# Reshaping a nanobody interface with ATP-binding protein

The target, ATP-binding protein: MESEVGALSLRAMGWARSFSVHRGAREARRWSLEHLDALKWTAQAPDTVHSILLTVSELVTNAHVHAGSTAQLVLTWDGRCLHVSVADSDPFLPAPGEAGTGATSGRGLAIVDALADDWDAHAFHGGKTITACFHPTDGPSPHITHGSGGWREPGR

The starting nanobody, numbered sequentially along its chain: QVQLQESGGGLVQAGGSLRLSCAASGTILSSALSGWYRQAPGKEREFVAAIGSKGKKIYADSVKGRFTISRDNAKNTVYLQMNSLKPEDTAVYYCAVEEVDLEPVTVRDYWGQGTQVTVSS

Backbone model:
Amino acid sequence: MESEVGALSLRAMGWARSFSVHRGAREARRWSLEHLDALKWTAQAPDTVHSILLTVSELVTNAHVHAGSTAQLVLTWDGRCLHVSVADSDPFLPAPGEAGTGATSGRGLAIVDALADDWDAHAFHGGKTITACFHPTDGPSPHITHGSGGWREPGR
Amino acid sequence: QVQLQESGGGLVQAGGSLRLSCAASGTILSSALSGWYRQAPGKEREFVAAIGSKGKKIYADSVKGRFTISRDNAKNTVYLQMNSLKPEDTAVYYCAVEEVDLEPVTVRDYWGQGTQVTVSS
Repeated sequence: MESEVGALSLRAMGWARSFSVHRGAREARRWSLEHLDALKWTAQAPDTVHSILLTVSELVTNAHVHAGSTAQLVLTWDGRCLHVSVADSDPFLPAPGEAGTGATSGRGLAIVDALADDWDAHAFHGGKTITACFHPTDGPSPHITHGSGGWREPGR
Repeated sequence: QVQLQESGGGLVQAGGSLRLSCAASGTILSSALSGWYRQAPGKEREFVAAIGSKGKKIYADSVKGRFTISRDNAKNTVYLQMNSLKPEDTAVYYCAVEEVDLEPVTVRDYWGQGTQVTVSS
């Protein structure tokens, strides 16, 4: 039996770009979609792509409007999750349960919390980073869920 | 073309319950982010609850344990079950839906007209 499709190493793919307050969240969404289209699974998971783009929009808007800061956006695909990270220059961390206390939207991190599979925020001296994680789909398809170890990554 | 119609508001005594409904047309709620917001007189609109396309539910701290959001995909309707109501829950409650278009990439926000909830002491 071909026990494995070669000796695959899990490699992260990542893209990073700064978005100044003059560029707005629309440019960040466009840039994000261009890179998401490079991933194999995104055509099969349009709801997840929509959730990622909404999250990008909210986090970049939060940096621009609330923090008055350039947004440092990083997308990372690690073979299991798509990570969206936005760093800004405001070190104030949102507390758990303060969803909806964002600056102008009133929906900020509540949106991220509702859309992402997980998220966290990490402060540092010069600001903070908010990172959200998205699995391609919520669960395994019956057509691809069977097999012992060694066949395609089983769904969760 | 997207329309959101809230219903279920009214006057209720403290400790009582109400169930709000938001029926949507012109969009598919299971592919969007849906939520409830409220605005008391003289205050800013504040978040109450949201439900994502994957069904994850999020609540403001002030309503956790008392309010439950849910979605019926067959009826394209999102609900807010409000229990143990307090006078400070008095507000106009708005349904909101956020979705993304891909051509061009645009986030669109839709809001209902609001339904009044009044909780008497």

All structures and binding effects here are computed, so experiments might show something different.

## Contacts across the three binding loops

Problem: What does K54Y + V100K, in CDR2 and CDR3, do to the starting design?

Solution: Predicted binding is greatly reduced, and the start remains the baseline. Binder Lys54 normally forms a salt bridge with target Asp117 and a hydrogen bond to the His135 backbone, while Val100 rests on target Leu53 and Leu54. The variant cannot be placed reliably, perhaps because it removes a charge pair and pushes a charge into a hydrophobic patch.

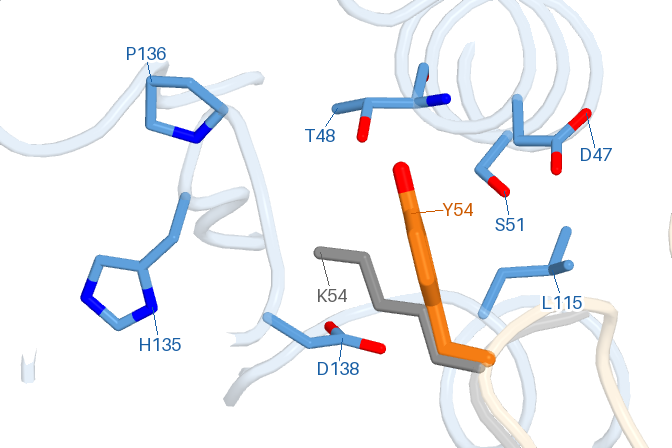
K54Y, overlaid on the earlier pose near target Asp47 and His135, with the old side chain gray, the new one orange and target residues blue. The close-ups each come from a single predicted structure, whose polar contacts are dashed; the text counts only contacts that most of the models share.

Problem: How does E98Q + L102Q in CDR3 fare?

Solution: It is a poorer predicted binder. Binder Gln98 still touches target Leu54 but lacks glutamate's salt bridge to Arg107. Gln102 hydrogen-bonds to target His50, where leucine packed, and the pose shifts. Losing the bridge may outweigh relief from repulsion by target Glu58.

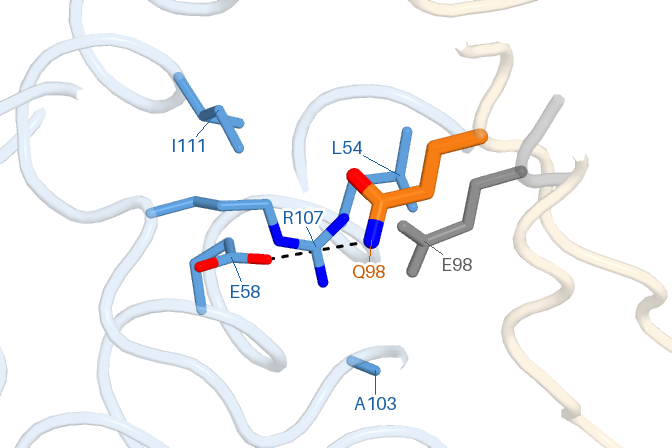
E98Q beside target Leu54, Glu58 and Arg107.

Problem: What comes of adding positive charge to CDR1 and CDR3 with S31K + P104R?

Solution: Predicted binding is essentially unchanged, so the baseline stays. Binder position 31 loses its hydrogen bond to target Asp47, while the backbone at 104 gains one to target Arg26, possibly an even trade.

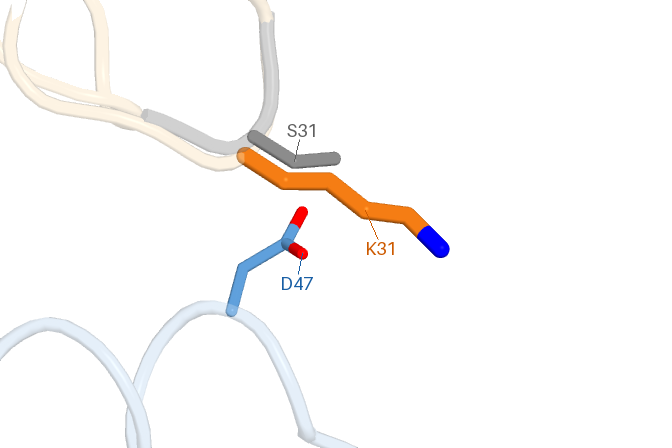
S31K beside target Asp47.

Problem: What happens with L33I + G52L, in CDR1 and CDR2?

Solution: The variant is far less likely to bind, by the model. In the baseline, binder Leu33 lies against target Ile111 and Leu115, and Gly52 grazes target Ala114 and Leu115. No dependable pose emerges, so crowding by Leu52 is only a guess.

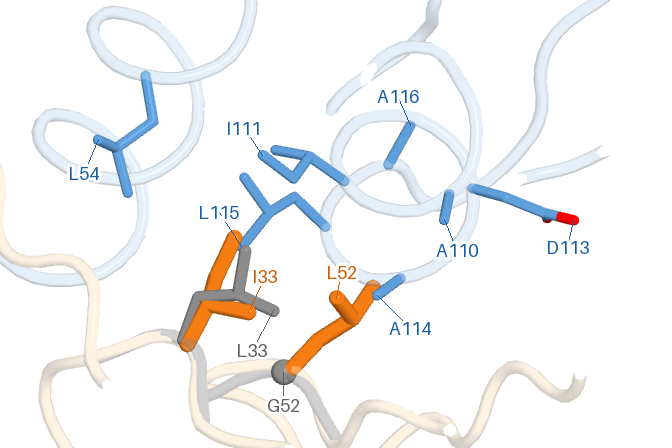
L33I + G52L, overlaid on the earlier pose near target Ile111, Ala114 and Leu115.

Problem: How does the interface take two tyrosines, K54Y + P104Y?

Solution: This step is predicted to diminish binding sharply. The binder again has no trustworthy placement. Its Pro104 only brushes target Arg26, so removing Lys54 from target Asp117 and His135 seems the likelier cause.

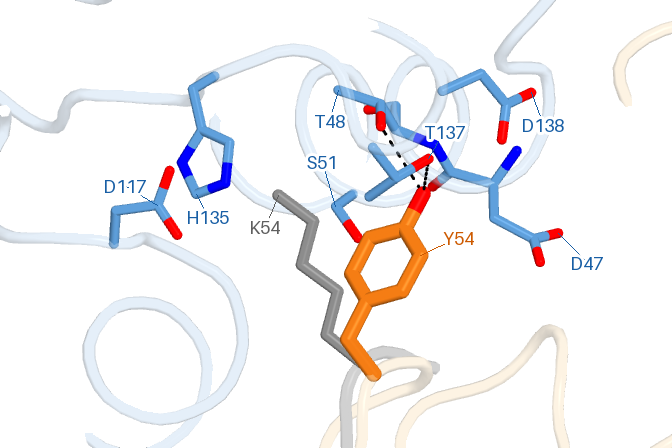
K54Y near target Asp117 and His135.

## CDR3 and the target's arginines

Problem: What is the effect of two aspartates, E98D + P104D?

Solution: Predicted binding is greatly improved, and both changes enter the baseline. Binder Asp98 keeps the salt bridge to target Arg107 without glutamate's close approach to Glu58. The Asp104 backbone hydrogen-bonds to target Arg26. Nearby, binder Val100 gains a backbone hydrogen bond to target His50, and Val105 settles against target Arg26 and Arg30. Less repulsion at 98 and an acid near arginines at 104 may both help, but their effects cannot be separated.

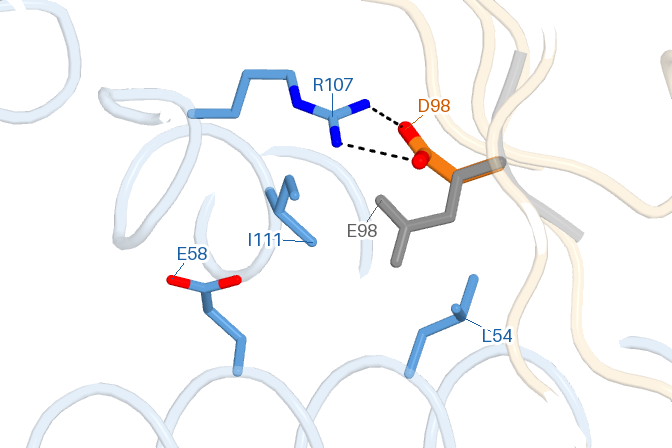
E98D near target Glu58 and Arg107.

Problem: From this baseline, what does D104Y + V105Q + D109Q do?

Solution: The result is expected to be a weaker binder. Backbone hydrogen bonds to target Arg26 and Arg29 survive, but binder position 105 stops packing against Arg26, and 109 loses its salt bridge to target Arg107. Removing two acids plausibly suits this basic surface poorly.

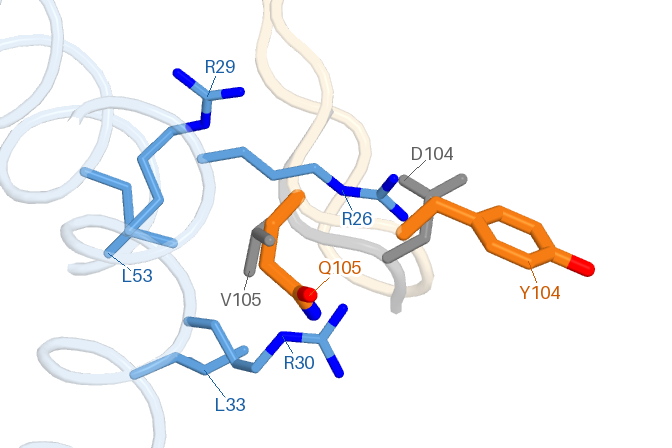
D104Y + V105Q near target Arg26, Arg29 and Arg30.

## CDR2 and the surface around target Ala114

Problem: What follows from enlarging two small CDR2 residues with A50V + G52R?

Solution: Predicted binding is reduced by a wide margin. Binder Val50, like alanine, hardly reaches target Ala114. Arg52 bonds to the target backbone at Ala114 and Leu115 and pairs with Asp138. However, binder Ser31, Ser53 and Lys54 lose their respective hydrogen bonds to target Asp47, Ser51 and His135. Although other contacts appear, arginine seems to displace its neighbours.

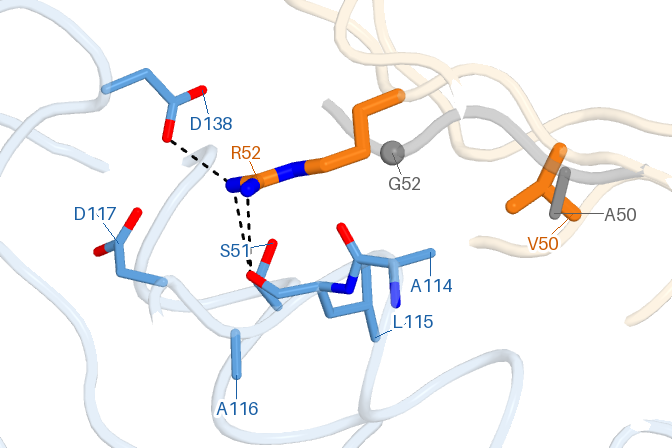
A50V + G52R near target Ala114, Leu115 and Asp138.

Problem: What about two tryptophans, L33W + G52W?

Solution: This is a much poorer predicted binder, and its pose is uncertain. The large rings probably overfill the space by target Ile111, Ala114 and Leu115 that leucine and glycine fit.

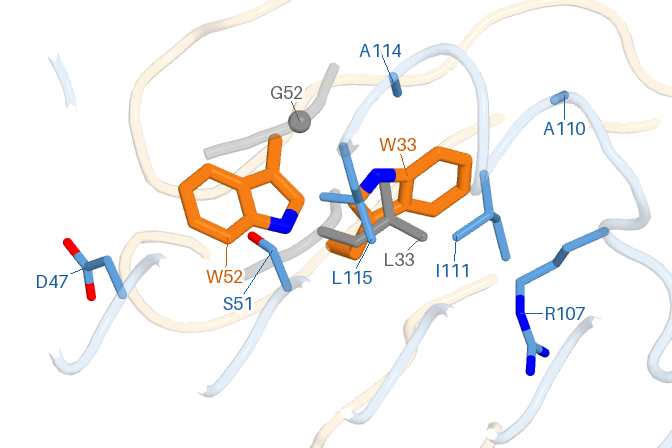
L33W + G52W near target Ile111, Ala114 and Leu115.

Problem: How does K54N + I58Y + V105K compare with the baseline?

Solution: By the model, it is less likely to bind. Binder position 54 leaves target Asp117 for Asp47, Tyr58 leans on target Ala114 and Leu115, and Lys105 gives up valine's contacts to pair with target Asp37. The pose shifts, taking binder Leu33 off target Ile111 and Leu115. The new salt bridge apparently cannot repay these losses.

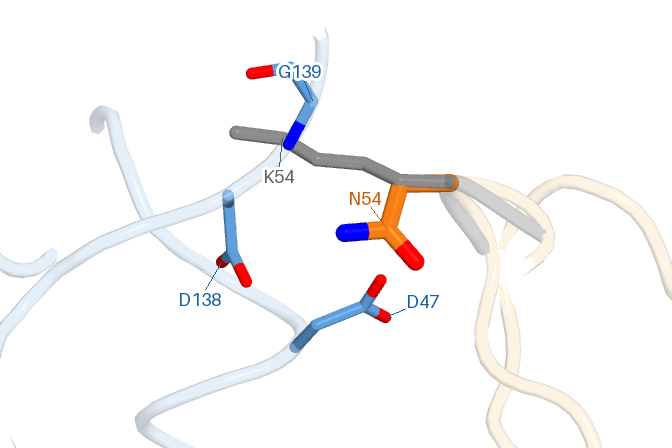
K54N near target Asp47 and Asp138, with the old binder overlaid on the new pose.

Problem: What does G52R + I58M bring?

Solution: The pair is predicted to diminish binding severely. Binder Met58 preserves isoleucine's packing against target Asp113 and Ala114. Arg52 bonds to the target Leu115 backbone, but hydrogen bonds to target Asp47 and Ser51 are lost, again suggesting that bulk at 52 is disruptive.

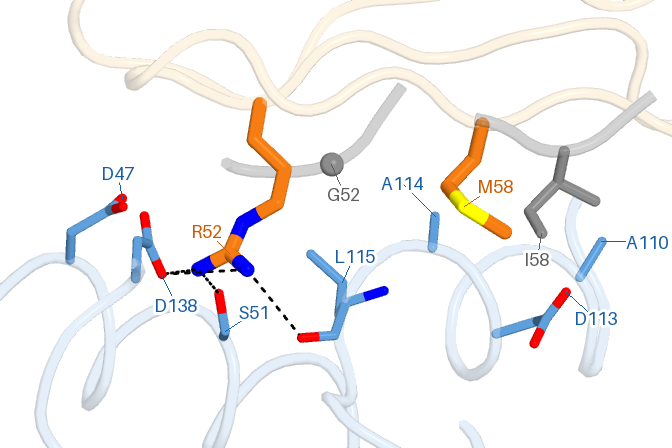
G52R + I58M near target Asp113, Ala114 and Leu115.

Problem: How does CDR2 respond to S53P + I58S?

Solution: This step is predicted to boost binding and becomes the baseline. Binder Pro53 trades a hydrogen bond to target Ser51 for packing against Asp47. Ser58 stays against target Asp113 and Ala114 and adds hydrogen bonds to Asp113 and the Ala110 backbone, though binder Lys56 loses its packing on Asp113. A small hydroxyl may satisfy polar groups that isoleucine cannot, and proline may stiffen the loop.

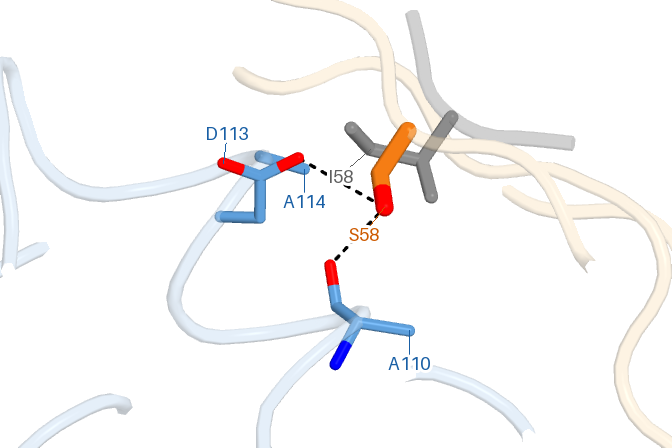
I58S beside target Ala110, Asp113 and Ala114.

## The loop flanks and the target Ile111 patch

Problem: What do two threonines, I28T + K57T in CDR1 and CDR2, do?

Solution: Predicted binding is about unchanged, and neither is kept. Binder position 28 has no lasting target contact and 57 only skims target Asp113, before and after, which may explain the indifference.

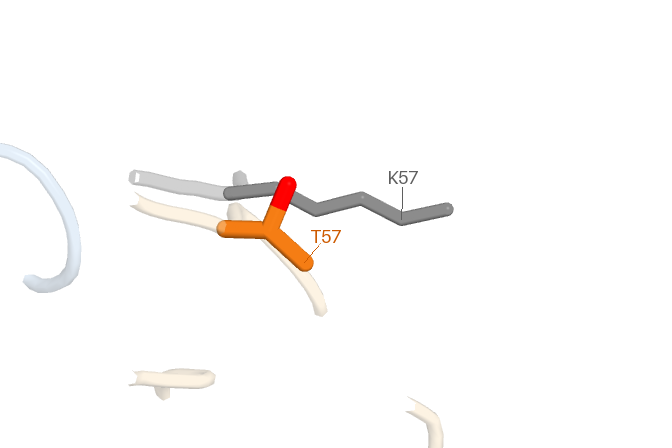
K57T, with no target residue close enough to draw.

Problem: And what of K57T + E99V, which extends into CDR3?

Solution: The variant is about as likely to bind, by the model, so the baseline holds. Binder Thr57 remains marginal, and Val99 loses only a glancing contact with target Leu54.

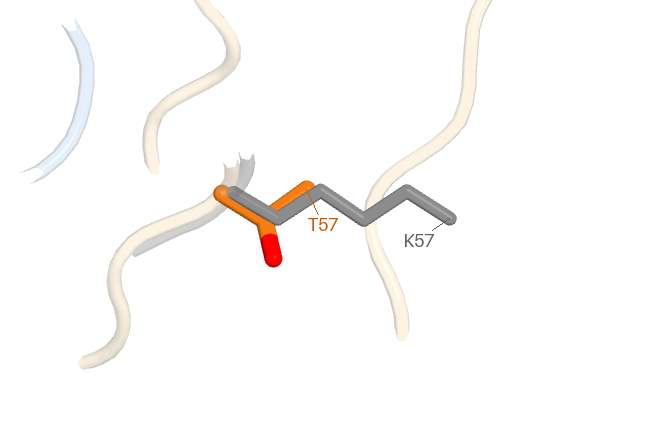
K57T, with no target residue within drawing range.

Problem: What results from A32H + L33V + D109T, across CDR1 and CDR3?

Solution: It is expected to be a stronger binder, and all three changes are kept. Binder His32 lightly meets target His50, and the smaller Val33 retains contact with target Ile111 and Leu115. Binder Asp109 no longer holds a steady contact in the preceding baseline, whereas Thr109 hydrogen-bonds to target Arg107. That bond may contribute, though no change is tested alone.

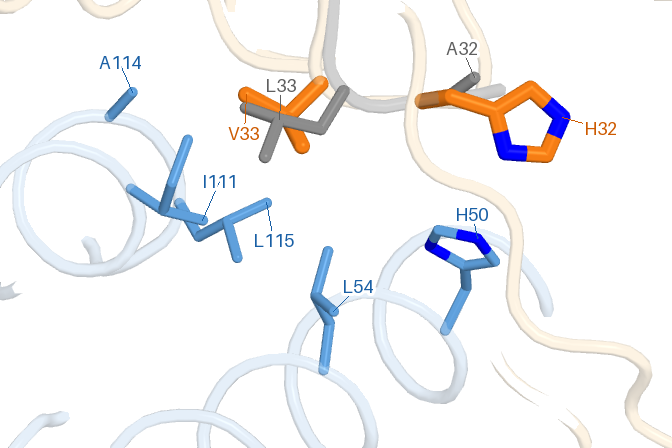
A32H + L33V near target His50, Ile111 and Leu115.

## The whole interface

The best design carries A32H + L33V + S53P + I58S + E98D + P104D + D109T. It is a far better predicted binder than the start, with a confidently modelled interface.

Its sequence: QVQLQESGGGLVQAGGSLRLSCAASGTILSSHVSGWYRQAPGKEREFVAAIGPKGKKSYADSVKGRFTISRDNAKNTVYLQMNSLKPEDTAVYYCAVDEVDLEDVTVRTYWGQGTQVTVSS

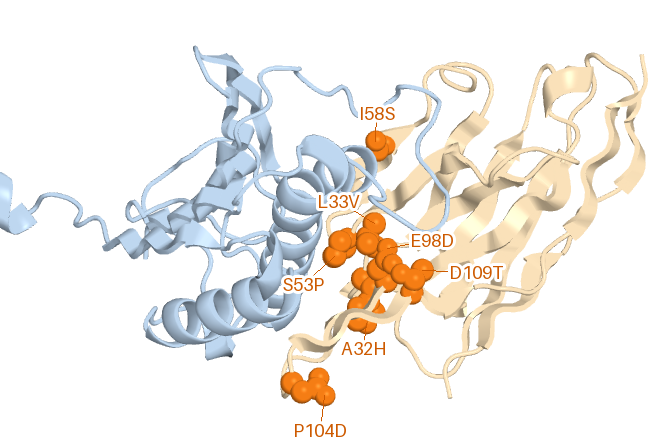
The final complex, target pale blue and binder pale orange, with side chains that differ from the start as orange spheres.

In CDR3, the predictions favor a short acid at 98 and a hydrogen-bonding residue at 109, both facing target Arg107, and possibly an acid at 104 near target Arg26. Aliphatic side chains at binder 100, 102, 105 and 107 cover the target helices bearing Arg29, His50 and Leu54.

In the other loops, they favor serine at 31 for target Asp47, a modest hydrophobic residue at 33 for target Ile111 and Leu115, and lysine at 54 for target Asp117. Binder Lys56 bonds to the target backbone, while a small hydroxyl at 58, introduced together with proline at 53, suits target Ala110 and Asp113.

Although every change comes in combination, the predictions argue against enlarging binder Gly52, replacing Lys54, neutralizing position 98, or putting charged or polar residues at 100, 102 and 105.